Minibinder variants against a Rap1a immunity protein domain-containing protein

The target is a Rap1a immunity protein domain-containing protein from Burkholderiaceae.

Target sequence: MRVSKIALALLTACFTLNASAEMTAAQYKQWAHADNNSIYAAYITGTINAFGWANGDLVTKKRPPLFCPPQNLAIGNQNVYPLLDEFFNNHPSISDDFPIGLAILRSLQAAFPC

Starting binder sequence: ESAAERRERNRAKFKFLLISLGEDFGVDTGADDPDDSGEAHYRKLQKILNSPQAAKISPDVRAFIEKLLAQ

Predicted starting complex, target first:
Amino acid sequence: MRVSKIALALLTACFTLNASAEMTAAQYKQWAHADNNSIYAAYITGTINAFGWANGDLVTKKRPPLFCPPQNLAIGNQNVYPLLDEFFNNHPSISDDFPIGLAILRSLQAAFPC
Amino acid sequence: ESAAERRERNRAKFKFLLISLGEDFGVDTGADDPDDSGEAHYRKLQKILNSPQAAKISPDVRAFIEKLLAQ
């Protein structure tokens, strides 16, 4: 009575939606060593750009930024790949499901500490 | 930590910077060189900074690289 087919369907949909929302470590490792796929490159580029805007907003509000690169250093998917590869090499037991956005953030924080 | 160990520890950061210099500032970085070691990337950055190409690099980025190589 309390566990209806509707409640089970909503719970399943929540897990399914959440699982499909993130590019994973496994997808990165497979894609990074195959053909350059524009959808994954776009995902990584969009993630980097969002961090750049977040940094700019934090600086404007006199808050600590997420990471501290030199001014006028462009950060893009091509130059982030070495940092991201190093992150996974330094964490070989990391889950295949690890979200790539978190890996990018940690890679940029390691490279450009405040 | 030896100089060689420090350069290998910084290998990914050096490679990041070489890619940025080629893409954003039009520097000839020797990207076709298969030697992917930290020492090789260190030497390429050092050579660029000691060459006329250094003038292509923005002052803030050049200063960051100089500081990093001096570590």
């Amino acid at each position: 009575m309390r566990v209806s087919k509707i409640a089970l369907a909503l719970l399943t949909a929540c897990f399914t939606l959440n699982a499909s929302a993130e590019m994973t470590a496994a997808q990165y490792k497979q894609w990074a060593h195959a053909d350059n796929n524009s959808i994954y490159a776009a995902y990584i580029t969009g993630t980097i750009n969002a961090f750049g805007w977040a940094n700019g907003d934090l600086v404007t509000k006199k808050r600590p930024p997420l990471f501290c690169p030199p001014q006028n250093l462009a950060i893009g998917n091509q130059n982030v790949y070495p940092l991201l590869d190093e992150f996974f090499n330094n964490h070989p037991s990391i889950s295949d499901d690890f979200p790539i956005g978190l890996a990018i953030l940690r890679s940029l924080q390691a490279a450009f500490p405040c | 930590e030896s100089a060689a160990e420090r350069r290998e520890r910084n290998r990914a950061k050096f490679k990041f910077l070489l890619i940025s210099l080629g893409e954003d500032f039009g520097v000839d970085t020797g990207a076709d060189d298969p030697d992917d070691s930290g020492e090789a990337h260190y030497r390429k950055l050092q050579k660029i900074l000691n060459s006329p190409q250094a003038a292509k690099i923005s002052p803030d980025v050049r200063a960051f690289i100089e500081k990093l190589l001096a570590q």

All structures and binding outcomes here come from computation, not measurement.

Candidate 1 puts F16V into the starting binder, the initial template, and is predicted to destabilize the complex severely. Binder F16 lies against target L73, I75, N79, V80, L83 and F112, a mostly hydrophobic patch. With valine, the binder cannot be placed reliably, probably because the short side chain leaves too much of this patch uncovered.

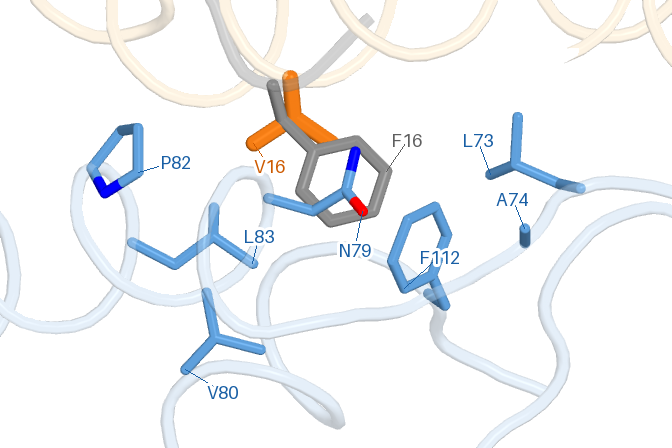
F16V beside target L73, N79, V80, L83 and F112, with the old side chain gray, the new one orange and target residues blue. Throughout, dashed lines are the polar contacts of just the one model drawn; only those that persist from model to model count as bonds in the text.

Candidate 2, D24Y, is predicted to stabilize the complex. Aspartate only grazes A74 in a target loop, whereas tyrosine rests against it, suggesting that greater reach helps. Elsewhere, binder S58 meets target N72, and binder D60 trades packing on target Q71 for hydrogen bonds to the backbone of Q71 and N72. This candidate becomes the template.

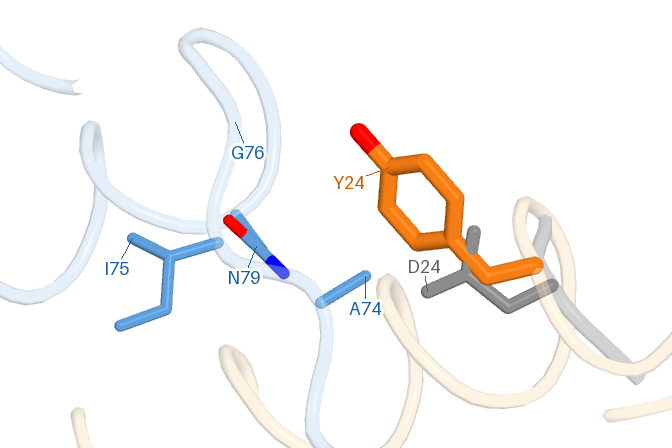
D24Y with target A74, I75, G76 and N79.

Candidate 3 carries A12D, and strong destabilization is predicted. In the binder's first helix, A12 fits against target P82, L83 and E86. The aspartate variant has no dependable bound arrangement. A carboxylate would plausibly be costly to bury beside proline and leucine, and E86 may repel it.

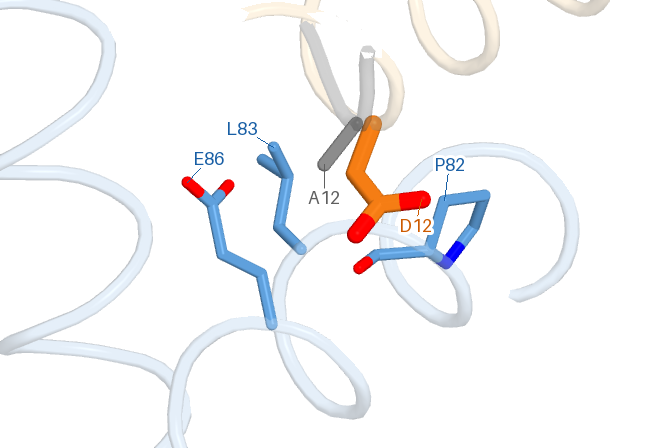
A12D with target P82, L83 and E86.

With Y24E, candidate 4 leaves predicted stability about the same. Glutamate still lies against target A74, so aspartate's shortcoming may be length more than charge. Binder S58 loses its contact and D60 reverts from backbone hydrogen bonds to packing on target Q71, at no evident net cost. The template keeps Y24.

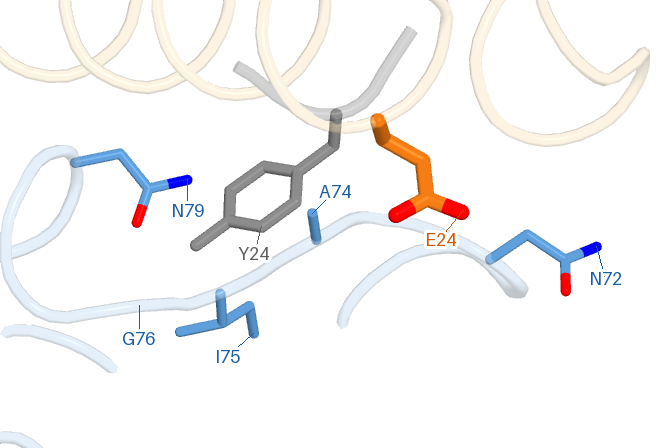
Y24E near target N72, A74, I75 and N79.

L17M, in candidate 5, is predicted to destabilize the complex. Both side chains reach from the first helix to target L73, but neighboring binder F16 loses touch with target V80. Branched leucine may support the local packing better than flexible methionine does.

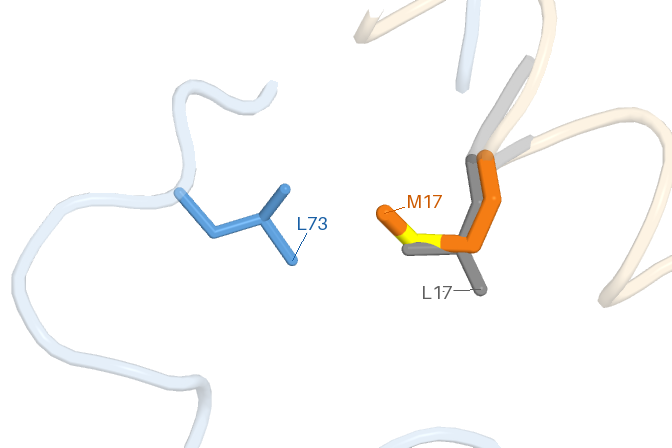
L17M beside target L73.

Candidate 6 combines D60E+V61L in the fourth helix and is predicted to destabilize the complex greatly. Binder D60 hydrogen-bonds to target Q71 and N72, while E60 merely brushes P70. Leucine at 61 keeps target L73 but exchanges N72 for P70, and binder L17 and S58 lose their contacts. Longer side chains may fit this target loop poorly, though neither mutation can be blamed individually.

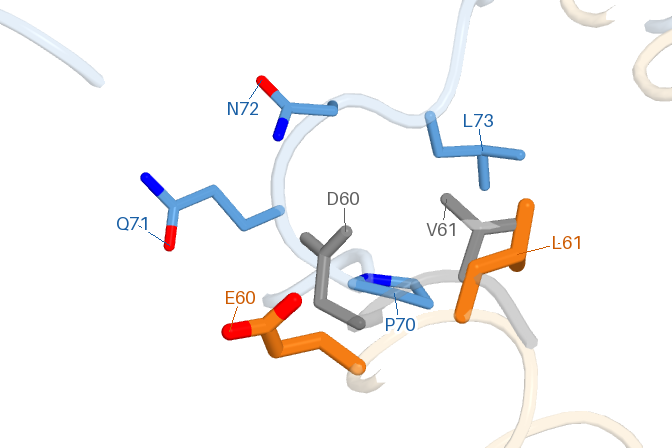
D60E+V61L with target P70, Q71, N72 and L73.

A large destabilization is predicted for candidate 7, F16S. Serine hydrogen-bonds to the backbone of target N79 and touches N79 and L83, but gives up L73, I75, V80 and F112. Binder A12 also leaves target P82, and binder S58 leaves target N72. Even with another new hydrogen bond, from binder K13 to the target A110 backbone, polar contacts apparently cannot replace the buried ring.

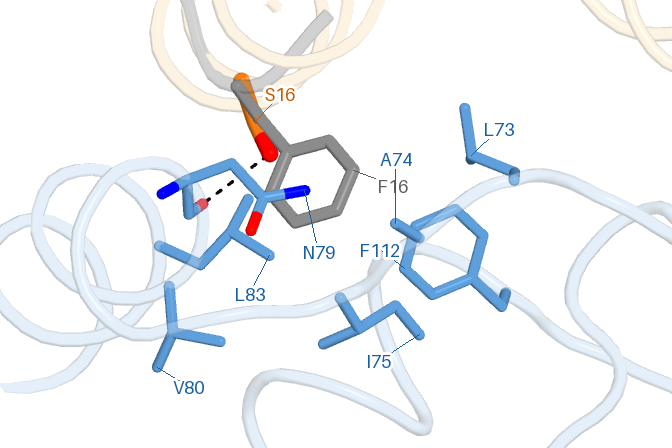
F16S among target L73, I75, N79, V80, L83 and F112.

Candidate 8 introduces Y24Q, which is predicted to stabilize the complex. Glutamine preserves the contact with target A74 and adds hydrogen bonds to the backbone of N72 and A74. Its amide can both donate and accept, which likely suits the exposed peptide groups of a loop. Q24 is carried forward in the new template.

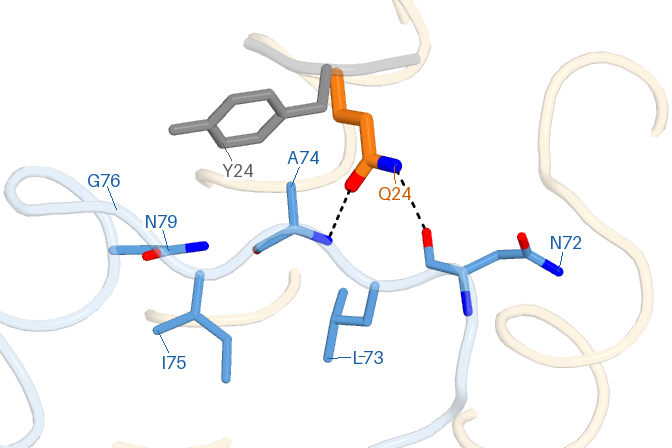
Y24Q alongside target N72, L73, A74 and I75.

In candidate 9, Q24I is predicted to destabilize the complex. Isoleucine still touches target A74, but its hydrocarbon side chain cannot make glutamine's hydrogen bonds. This supports the idea that those bonds contribute something beyond packing.

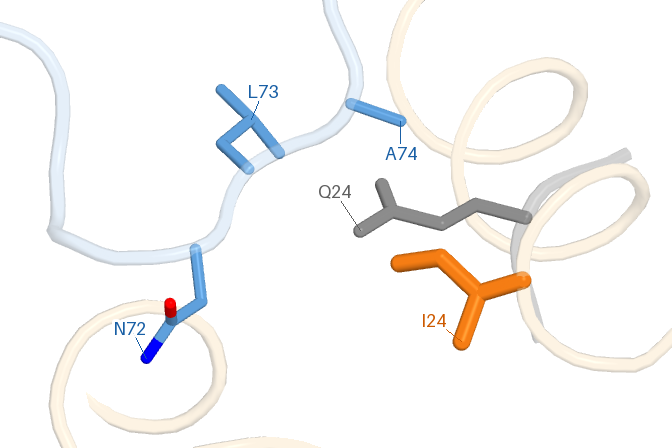
Q24I with target N72, L73 and A74.

Candidate 10, D60H+V61M, is predicted to be strongly destabilizing. Histidine contacts and hydrogen-bonds to target Q71, replacing aspartate's bonds to N72 and the loop backbone. Methionine retains valine's contact with target L73 but not with N72. The pair may be too bulky to sit close to the loop, although their separate effects are unresolved.

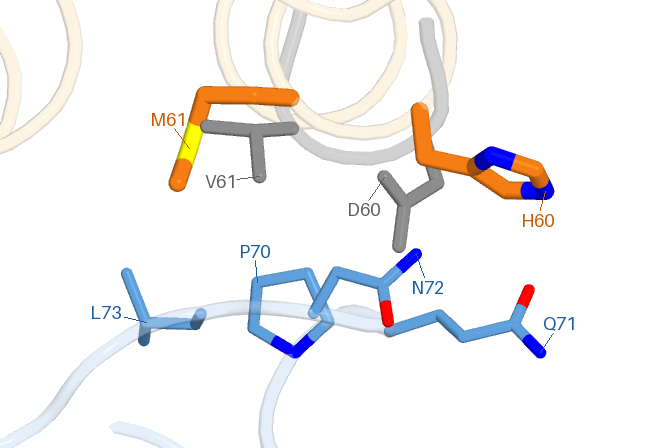
D60H+V61M beside target P70, Q71, N72 and L73.

Candidate 11 repeats F16V, now on the Q24 template, and is again predicted to destabilize the complex sharply. This time the bound model shows what is lost: valine reaches target N79 and L83 but not L73, I75, V80 or F112. Glutamine at binder position 24 evidently cannot make up for so little coverage.

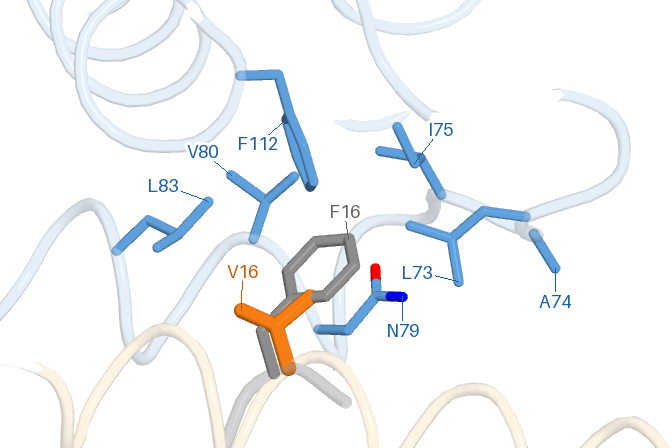
F16V amid target L73, I75, N79, V80, L83 and F112.

Predicted stability hardly moves with D60T, candidate 12. Threonine keeps the hydrogen bond to the target Q71 backbone while giving up the bonds and packing with N72. Those N72 interactions therefore seem dispensable when a compact polar residue still engages the loop backbone. The template retains D60.

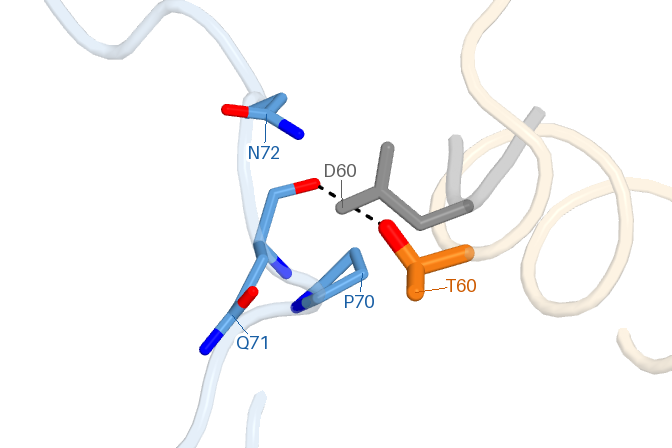
D60T with target P70, Q71 and N72.

For candidate 13, L17W+D60Q, the prediction is a greatly destabilized complex. In the template, binder L17 touches target L73 and binder D60 bonds to target Q71 and N72; the variant yields no trustworthy placement. Crowding by tryptophan and excess length in glutamine are both plausible, but there are no new contacts to distinguish them.

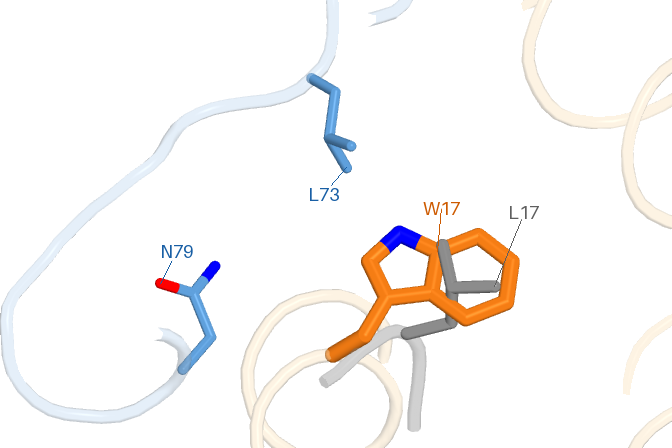
L17W, with the variant overlaid on the template's pose, near target L73 and N79.

Candidate 14 makes the mutation I19N and is predicted to destabilize the complex substantially. From the first helix, isoleucine spans target Q78, N79 and P82. Asparagine holds only N79, and binder A12 also loses target P82. Although partly polar, this target surface appears to favor a nonpolar partner that can lie against the proline ring.

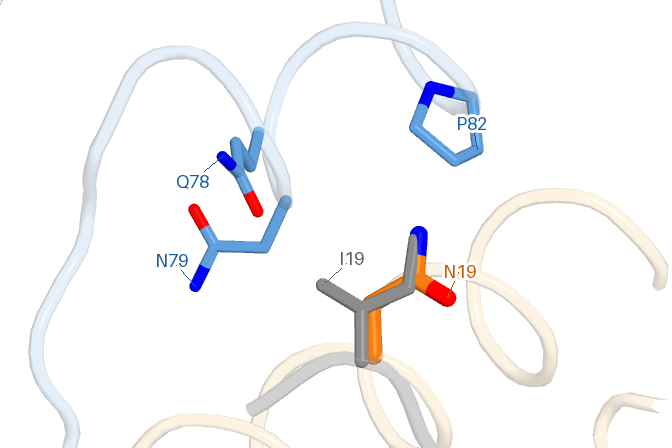
I19N beside target Q78, N79 and P82.

Together, G22S+S58P in candidate 15 are predicted to stabilize the complex. Position 22, in the first helix, makes no lasting target contact as either residue. In a binder loop, P58 settles against target N72, which serine only skims in the template. Meanwhile binder A12, F16 and I19 lose target P82, V80 and Q78, respectively. Serine may steady the helix and proline may stiffen the loop, but neither effect is isolated. Both mutations enter the template.

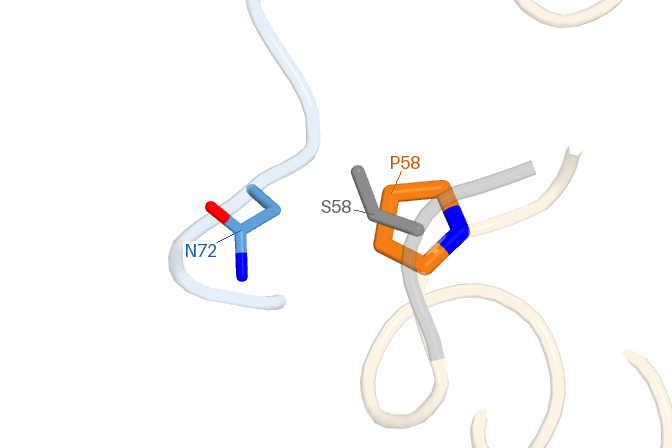
S58P next to target N72.

Candidate 16, F16L, is predicted to leave the complex about as stable as before. Leucine keeps target N79, L83 and F112 while losing L73 and I75, and binder A12 regains target P82. Unlike valine or serine, it still reaches F112, so a sufficiently long hydrophobic side chain seems able to stand in for the ring. F16 stays in the template.

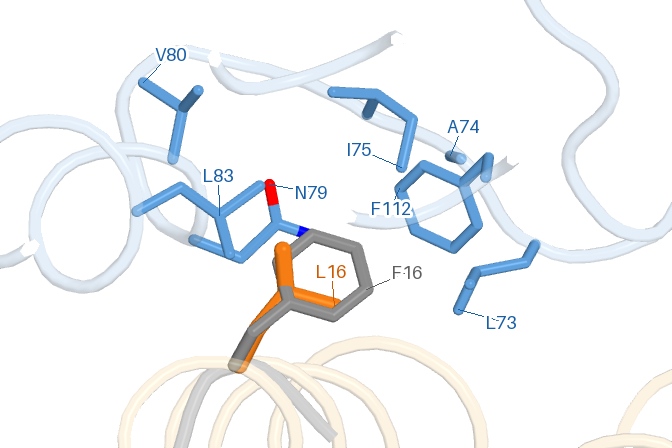
F16L among target L73, I75, N79, L83 and F112.

F16H, candidate 17, is predicted to destabilize the complex. Histidine likewise drops target L73 and I75 and keeps N79, L83 and F112. It adds a hydrogen bond to the N79 backbone, and binder I19 recovers target Q78. Since leucine is tolerated with the same packing partners, the likely cost is burying a polar ring.

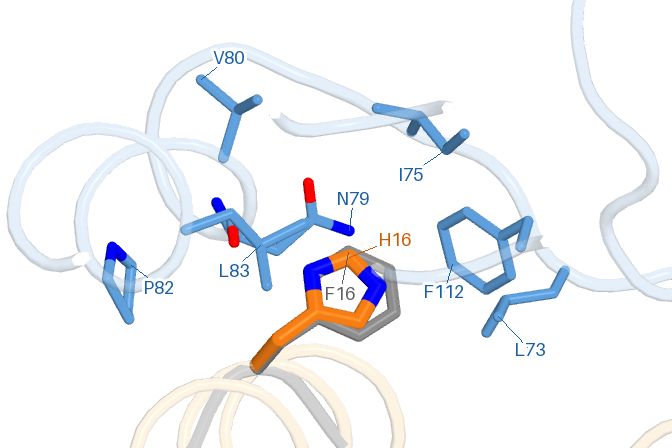
F16H with target L73, I75, N79, L83 and F112.

Candidate 18 pairs I19N+D60E and is predicted to destabilize the complex heavily. Isoleucine's packing on target N79 and P82 dwindles to glancing contact. Glutamate touches target Q71 and hydrogen-bonds to N72 but lacks aspartate's backbone bonds. Binder F16 also loses target I75, and binder V61 loses target N72. I19N alone is very unfavorable on an earlier template, so the share due to D60E is uncertain.

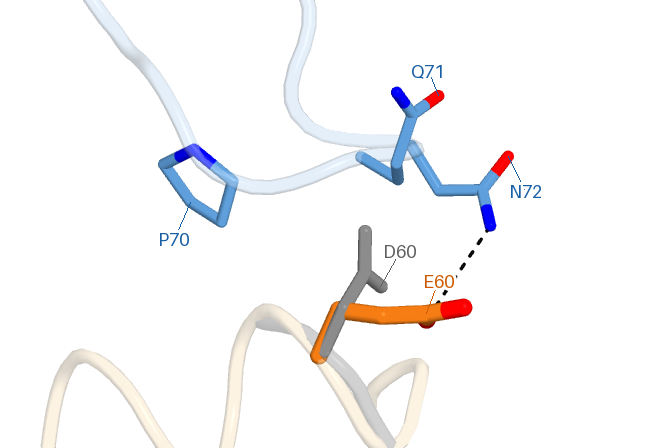
D60E near target P70, Q71 and N72.

The best design of the series is candidate 15, which differs from the start by G22S+D24Q+S58P and is predicted to form a far more stable complex, with a confidently modelled interface.

Final binder sequence: ESAAERRERNRAKFKFLLISLSEQFGVDTGADDPDDSGEAHYRKLQKILNSPQAAKIPPDVRAFIEKLLAQ

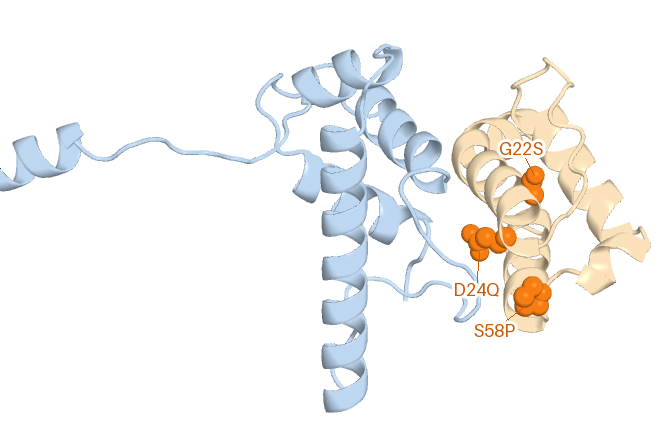
The whole final complex, with the target pale blue, the binder pale orange and side chains that differ from the start as orange spheres.

The predictions favor a binder whose first helix presents a nonpolar face to this target. Position 16 needs a large hydrophobic residue, phenylalanine or leucine, reaching target L83 and F112. Around it, they favor a small alanine at 12 against target L83 and E86, leucine at 17, and isoleucine at 19 over target N79 and P82.

Along the target loop from P70 to A74, they favor hydrogen bonds to the backbone, from glutamine at binder position 24 and a short polar residue, aspartate or threonine, at 60. Binder P58, V61 and F64 supply the nearby packing, with the benefit of P58 seen only together with S22. The predictions argue against small or polar residues at 16, aspartate at 12, methionine at 17, asparagine at 19, trading Q24 for isoleucine, and enlarging 60 and 61 together.